Designing a minibinder against a MarR family regulator

The chemical problem at this site is to cover a mixed surface, where leucine, alanine, proline and tyrosine lie beside histidine, lysine and arginine. A binder has to bury the nonpolar parts while leaving charged and hydrogen-bonding groups with either a partner or access to water. The target is a MarR family DNA-binding transcriptional regulator from Alphaproteobacteria, possibly one domain of it, and the binder is a helical protein of 65 residues. Every structure here is computed rather than measured, as is every gain, loss or lack of change.

Target sequence: MQPDDTMDMTRAVPERRKIELGLLENFVGMLLRAAYNEAFEDFARLLGSDTLKPGFFTVLTLVALNPGITQVEIGREARRDKSSVTKALRQMEDEGLIRRVRLEDDRRSYASYLTHEGAKLHRRMEIKAREHIAHLDAVIGVERKRVLVETLNDLIADLPPSAEESAGGTRAS

Starting design: PPKTKRELLDELIRRLREALENGETAAAAYRLFVAFLDASEDDDDDDLDREAFELYIEAAIRARR

Here is the predicted structure of the unmutated complex.
Amino acid sequence: MQPDDTMDMTRAVPERRKIELGLLENFVGMLLRAAYNEAFEDFARLLGSDTLKPGFFTVLTLVALNPGITQVEIGREARRDKSSVTKALRQMEDEGLIRRVRLEDDRRSYASYLTHEGAKLHRRMEIKAREHIAHLDAVIGVERKRVLVETLNDLIADLPPSAEESAGGTRAS
Amino acid sequence: PPKTKRELLDELIRRLREALENGETAAAAYRLFVAFLDASEDDDDDDLDREAFELYIEAAIRARR
């Protein structure tokens, strides 16, 4: 049996070029980004145009489970910068999905609460989120999901957050 | 026989009261509210949904105390 039983390179039939990946073949960072993109697109497709985008689901969920949560607390839990969270909260308030109340002892902070309309939208989104979870579970498998979740949590918790606070960098000014 | 939406709401009231007495979290109150919505999905009486929502919010605020 010959190792070169493949097609002769001089044949007229074109072959798809093989791209060498080297280190990238098992590069966890690239795989995480690719897997995130695929998961994000699946969830966005399930949510459709009559709900909010996937990124808003995390914020609405935190508000639903933690009435009175502040924008700082949301940013910490969701690992998002404060300005991004503040913009999302303002948009949801403008759409009547949350209500914000300024904190008396910190005038720059506000507590966020779901409105009734926000709760109804969140329930619709949560139904789609469960379908999305089922899609991922079908690919991953129940036993491998447990290991995957544990491994991802370890990665998130144990990488050094960088000595520079990493949260959007330093203030030169 | 299936419970009416009013009966489901009465059950929600009892379970929210129990959750507060047991020191459960605001997340537990939310899950009870969502369970009410799921169980009464085929009855879209918005007034009862609004009442359930207000009960959840009140319980959840007390739970954070």

The starting design meets the target with its second and third helices. On helix 2, A27 and Y30 lie against the target's L65, Y30 also reaches A64 and H122, and F33 rests on the target's A119. The binder's L37, D38 and E41 gather around the target's R123. On helix 3, D46 pairs with the target's K120, F53 covers the stretch from L114 to A119, and Y56 hydrogen bonds to the backbone of the target's A64. Further along, the binder's A60 and R64 meet the target's P67, and I61 meets its Y113. Each mutant is made from the best design so far and compared with it.

The mutant I57L/R64S is a far better predicted binder than the starting design. Binder position 57 grazes the target's L114 with either side chain, and leucine also brushes R99. At position 64, serine gives up the hydrogen bond that arginine makes to the backbone of the target's P67 and only just reaches that residue. These contacts do not explain so large a gain, and neither replacement can be credited separately. Both are carried forward.

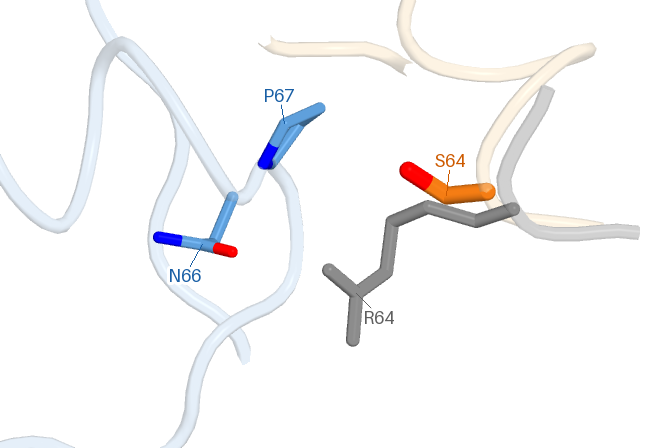
R64S near the target's N66 and P67, with the old side chain in gray, the new one in orange and target residues in blue, as in the other close-ups. Dashes in these pictures mark polar contacts in a single prediction; the discussion ignores those that don't recur across predictions.

L37K/D46P gives a much poorer predicted binder, for which no reliable complex emerges. Before the change, the binder's L37 lies against the target's R123 and D46 forms a salt bridge with K120. Lysine would bring a positive charge up to an arginine, while proline removes the acid and takes a backbone NH out of helix 3. Either could do the damage, and neither is kept.

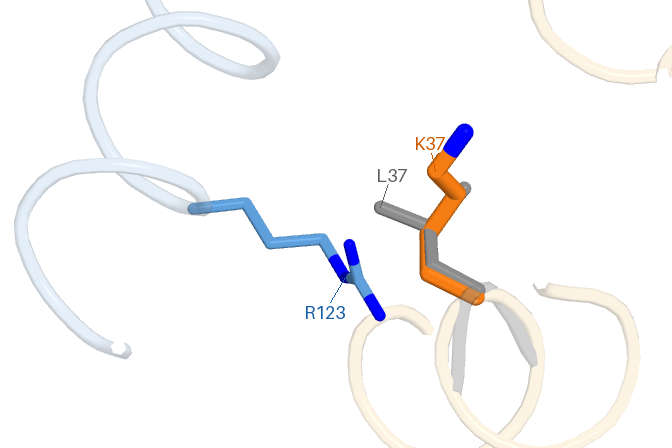
L37K beside the target's R123, with the mutant laid onto the earlier design's pose.

With A60F/S64V, the design is again a far poorer predicted binder. The binder's A60 sits directly against the target's P67, with S64 at the edge of the same ring, and the mutant has no dependable placement on the target. Phenylalanine may need more room than this close approach leaves, although valine, which is branched and less suited to a helix, could contribute.

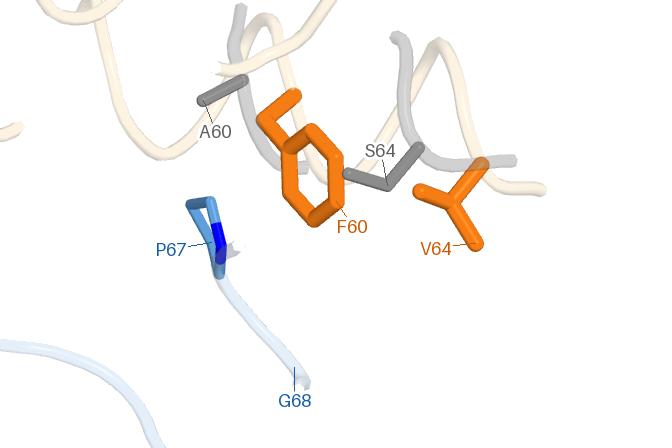
A60F and S64V with the target's P67 and G68.

A60W on its own makes a much poorer predicted binder, and the binding geometry becomes uncertain. Here the loss belongs to binder position 60 alone. Tryptophan can stack well on proline when there is space, but where an alanine methyl group already touches the target's P67, its bulk probably pushes helix 3 away.

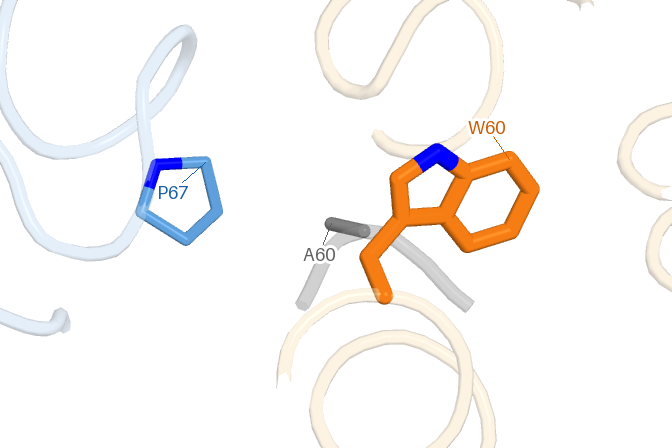
A60W next to the target's P67.

The single replacement L37R also yields a far poorer predicted binder. Leucine offers an uncharged surface to the target's R123, and with arginine in its place the model finds no convincing way to dock the binder. A likely reason is repulsion between like charges, which would fit the earlier lysine mutant too.

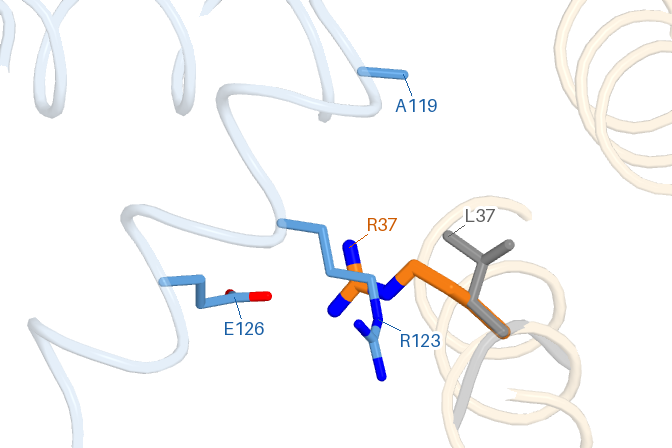
L37R with the target's A119, R123 and E126, the mutant laid onto the earlier design's pose.

D38E/A60V is a much poorer predicted binder, with no well-defined position on the target. Glutamate keeps the charge with which the binder's D38 pairs with the target's R123, but carries it one carbon further out. Valine adds bulk where A60 meets the target's P67. Crowding at position 60 would agree with the aromatic replacements there, though the longer acid cannot be cleared of blame.

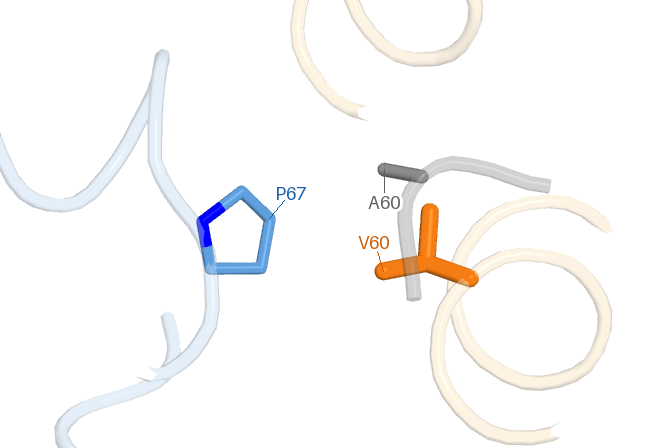
A60V beside the target's P67.

E54D produces a better predicted binder. Neither glutamate nor aspartate at this helix 3 position keeps up any contact with the target, so the interface offers no direct explanation. The shorter acid might act through the binder's own structure. D54 joins L57 and S64 in the best design so far.

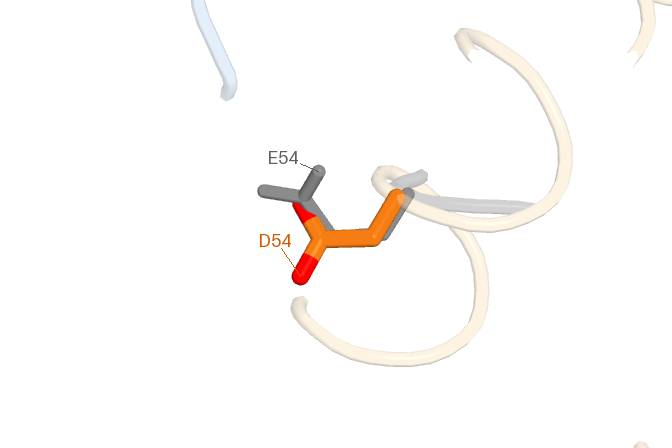
E54D, with no target residue close enough to be drawn.

The pair Y30Q/F53L leaves a far poorer predicted binder. In the best design so far, Y30 lies against the target's A64, L65, L114 and H122 and hydrogen bonds to that histidine, while F53 covers L114, T115, H116 and A119. With both rings gone, no trustworthy complex is found. Glutamine and leucine presumably cannot supply the same broad, flat surfaces, but their shares of the loss are unknown.

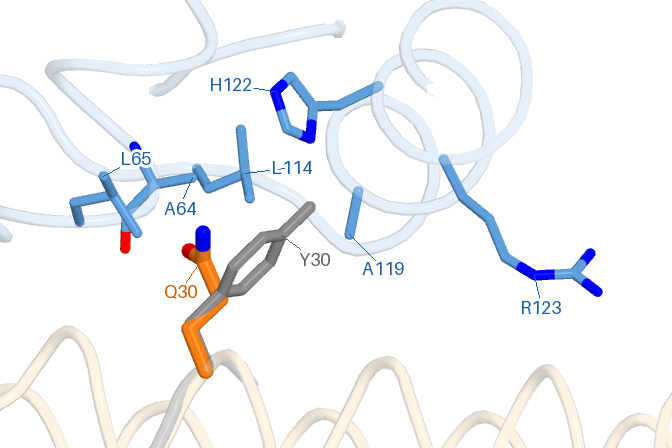
Y30Q among the target's A64, L65, L114, A119, H122 and R123, with the mutant laid onto the earlier design's pose.

F53T/I61Q is a poorer predicted binder. Of the target patch that F53 covers, threonine keeps only H116, and glutamine merely skims P67 and Y113 where isoleucine packs against Y113. The binder's A26 and A27 also lose their packing on the target's P67 and L65. Elsewhere, its L37 reaches the target's A119 and its D49 pairs with K120, while its D46 comes near the like-charged E117. The interface appears to shift, with the new contacts failing to repay the lost nonpolar ones.

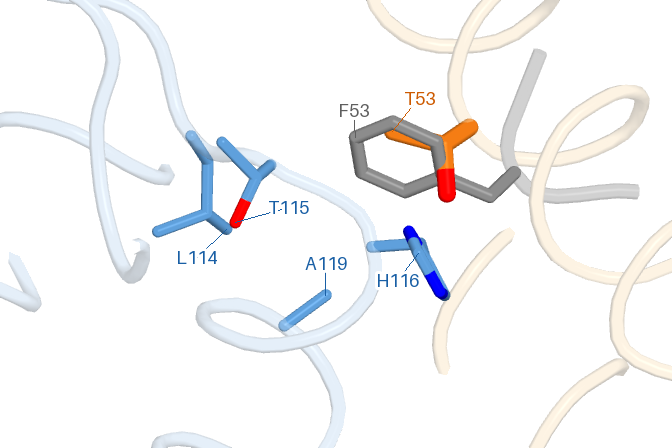
F53T with the target's L114, T115, H116 and A119.

A poorer predicted binder also comes from L37Q/S64Q. Q37 still lies against the target's R123, and Q64 both packs on the target's P67 and restores a hydrogen bond to its backbone. The binder's L57 gains contact with P67 too, while Y30 loses the target's L114. Added contacts around the proline therefore do not guarantee a better prediction. The cost may lie in a more polar position 37, a longer side chain at 64, or both.

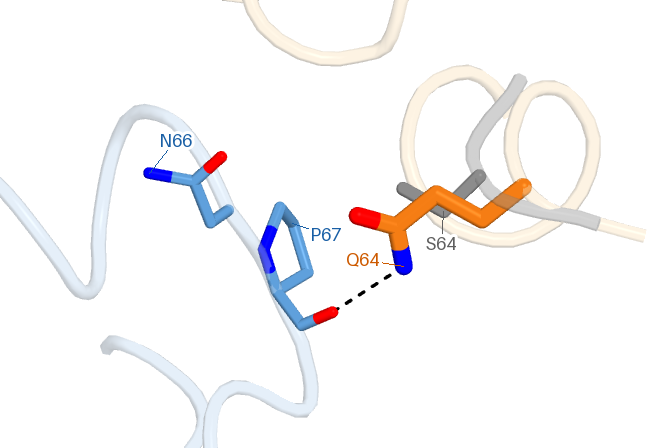
S64Q near the target's N66 and P67.

N22R/A60G is a better predicted binder. Position 22, on the binder's first helix, has no lasting target contact before or after. Glycine at 60 only grazes the target's P67, and the binder's L57 now packs on the target's Y113. Removing the methyl group may let helix 3 settle differently, which would fit the losses with larger side chains, but glycine is not tested without R22. Both replacements are carried forward.

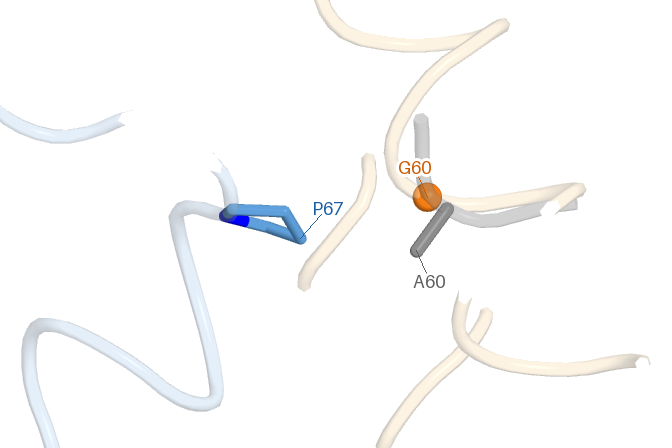
A60G next to the target's P67.

L37R/Y56F turns the design into a far poorer predicted binder that cannot be placed with confidence. Arginine again takes the place of the leucine against the target's R123, and phenylalanine lacks the hydroxyl with which Y56 bonds to the backbone of the target's A64. Since L37R alone already causes a large loss, this mutant says little about that hydroxyl.

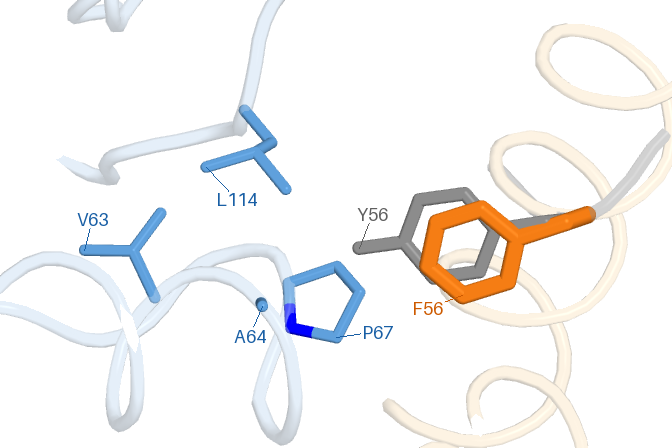
Y56F with the target's V63, A64, P67 and L114, the mutant laid onto the earlier design's pose.

E41A is neither a better nor a poorer predicted binder to any clear degree. The binder's loop residue E41 forms a salt bridge with the target's R123, and alanine makes no persistent contact. That bridge seems dispensable, perhaps because D38 can pair with the same arginine. The best design so far retains E41.

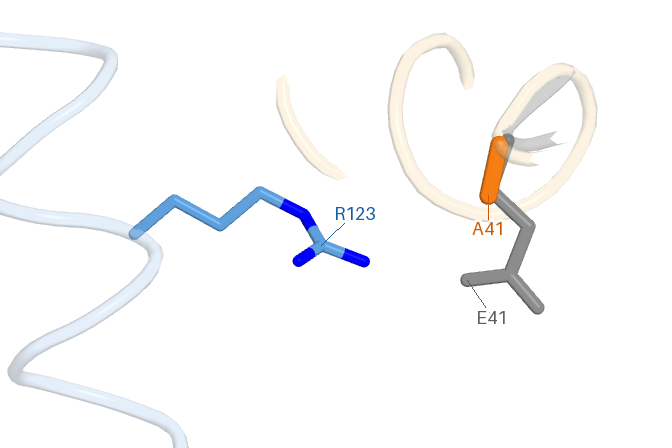
E41A near the target's R123.

E21R/R65Q is about as good a predicted binder as the best design so far. Position 21 is on the binder's first helix and position 65 is its last residue, and neither holds a contact with the target in either form. Changing their charges has little net effect, and the replacements are not kept.

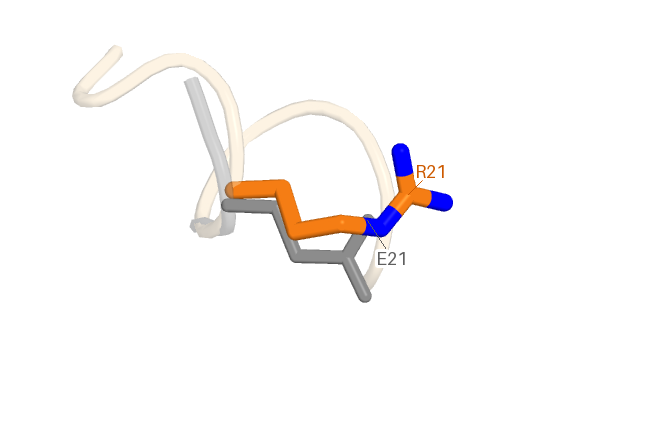
E21R, with no target residue near enough to be drawn.

F53Y makes a much poorer predicted binder. Tyrosine still packs on the target's L114, T115 and H116 and adds a hydrogen bond to the backbone of L114, but it loses A119. Accommodating the hydroxyl may move the ring out of its best position, and burying a polar group has a cost that a hydrogen bond does not always recover.

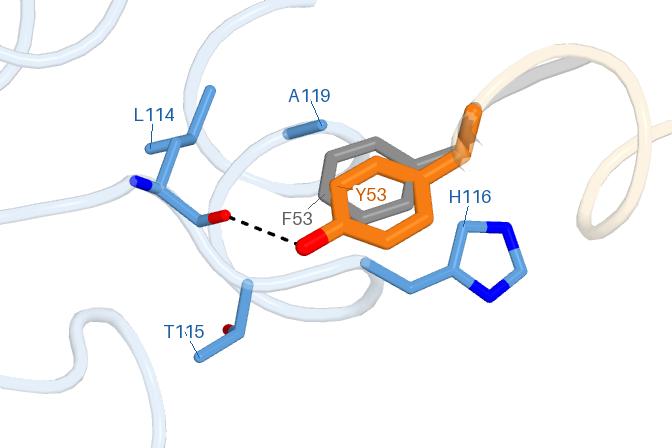
F53Y with the target's L114, T115, H116 and A119.

With F53M, the result is likewise a far poorer predicted binder. Methionine keeps the target's T115 and H116 but loses L114 and A119. The binder's D49 and Y56 pick up packing on the target's H116 and P67 respectively, while R50 and A26 lose theirs on those same residues. Nonpolar character alone seems insufficient here. Threonine, tyrosine and methionine all miss A119, suggesting that the shape of phenylalanine lets it span the whole patch.

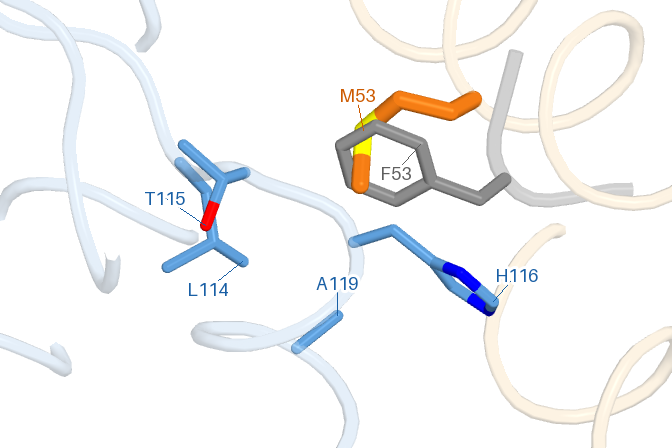
F53M with the target's L114, T115, H116 and A119.

K3M leaves an essentially unchanged predicted binder. This residue lies in the loop at the binder's N terminus and makes no regular target contact as lysine or methionine, which fits the neutral result. Lysine stays.

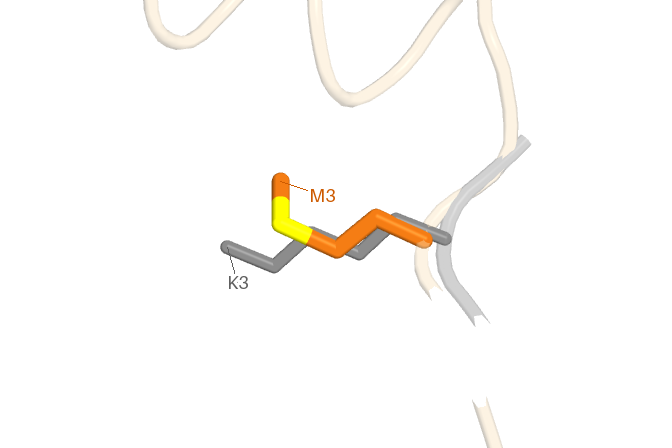
K3M, with no target residue within drawing range.

F33V is a far poorer predicted binder, and no credible bound arrangement remains. The binder's F33 reaches from helix 2 to the target's A119. Valine is probably too short to bridge that distance, and it may also weaken the packing within the binder.

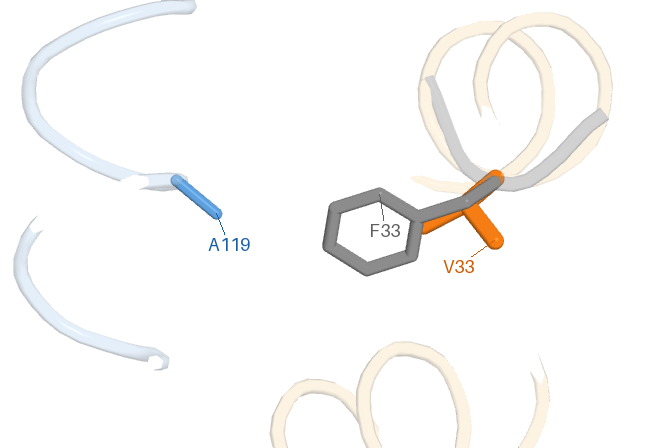
F33V near the target's A119, with the mutant laid onto the earlier design's pose.

The best design overall carries N22R/E54D/I57L/A60G/R64S. It is a far better predicted binder than the starting design, and its interface is modelled with confidence.

Final design: PPKTKRELLDELIRRLREALERGETAAAAYRLFVAFLDASEDDDDDDLDREAFDLYLEAGIRASR

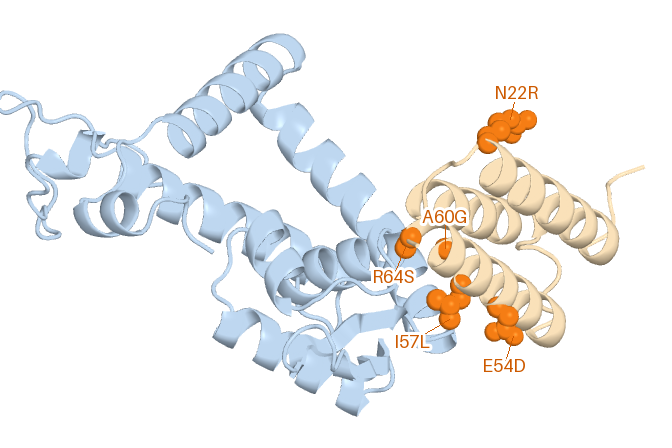
The whole final complex, with the target in pale blue, the binder in pale orange and the side chains that differ from the start as orange spheres.

For this target, the predictions favor an aromatic center, with binder F33 on the target's A119 and F53 across L114, T115, H116 and A119. Even tyrosine or methionine is a poor substitute at 53. The binder's Y30, against the target's A64, L65 and H122, and Y56, bonded to the backbone of A64, are sensible to keep, though neither is tested alone. The same holds for the binder's A26 and A27, on the target's P67 and L65, and for R50 on H116.

Opposite the target's P67, the predictions favor small side chains, with glycine or alanine at binder position 60 and serine at 64, while L57 and I61 provide nonpolar cover for the target's Y113. Beside the target's R123, they favor leucine at 37, with D38 present as a charge partner and E41 apparently optional. The things to avoid are bulk at 60, positive charge at 37, loss of the phenylalanines at 33 and 53, and trading a close nonpolar fit for an extra hydrogen bond.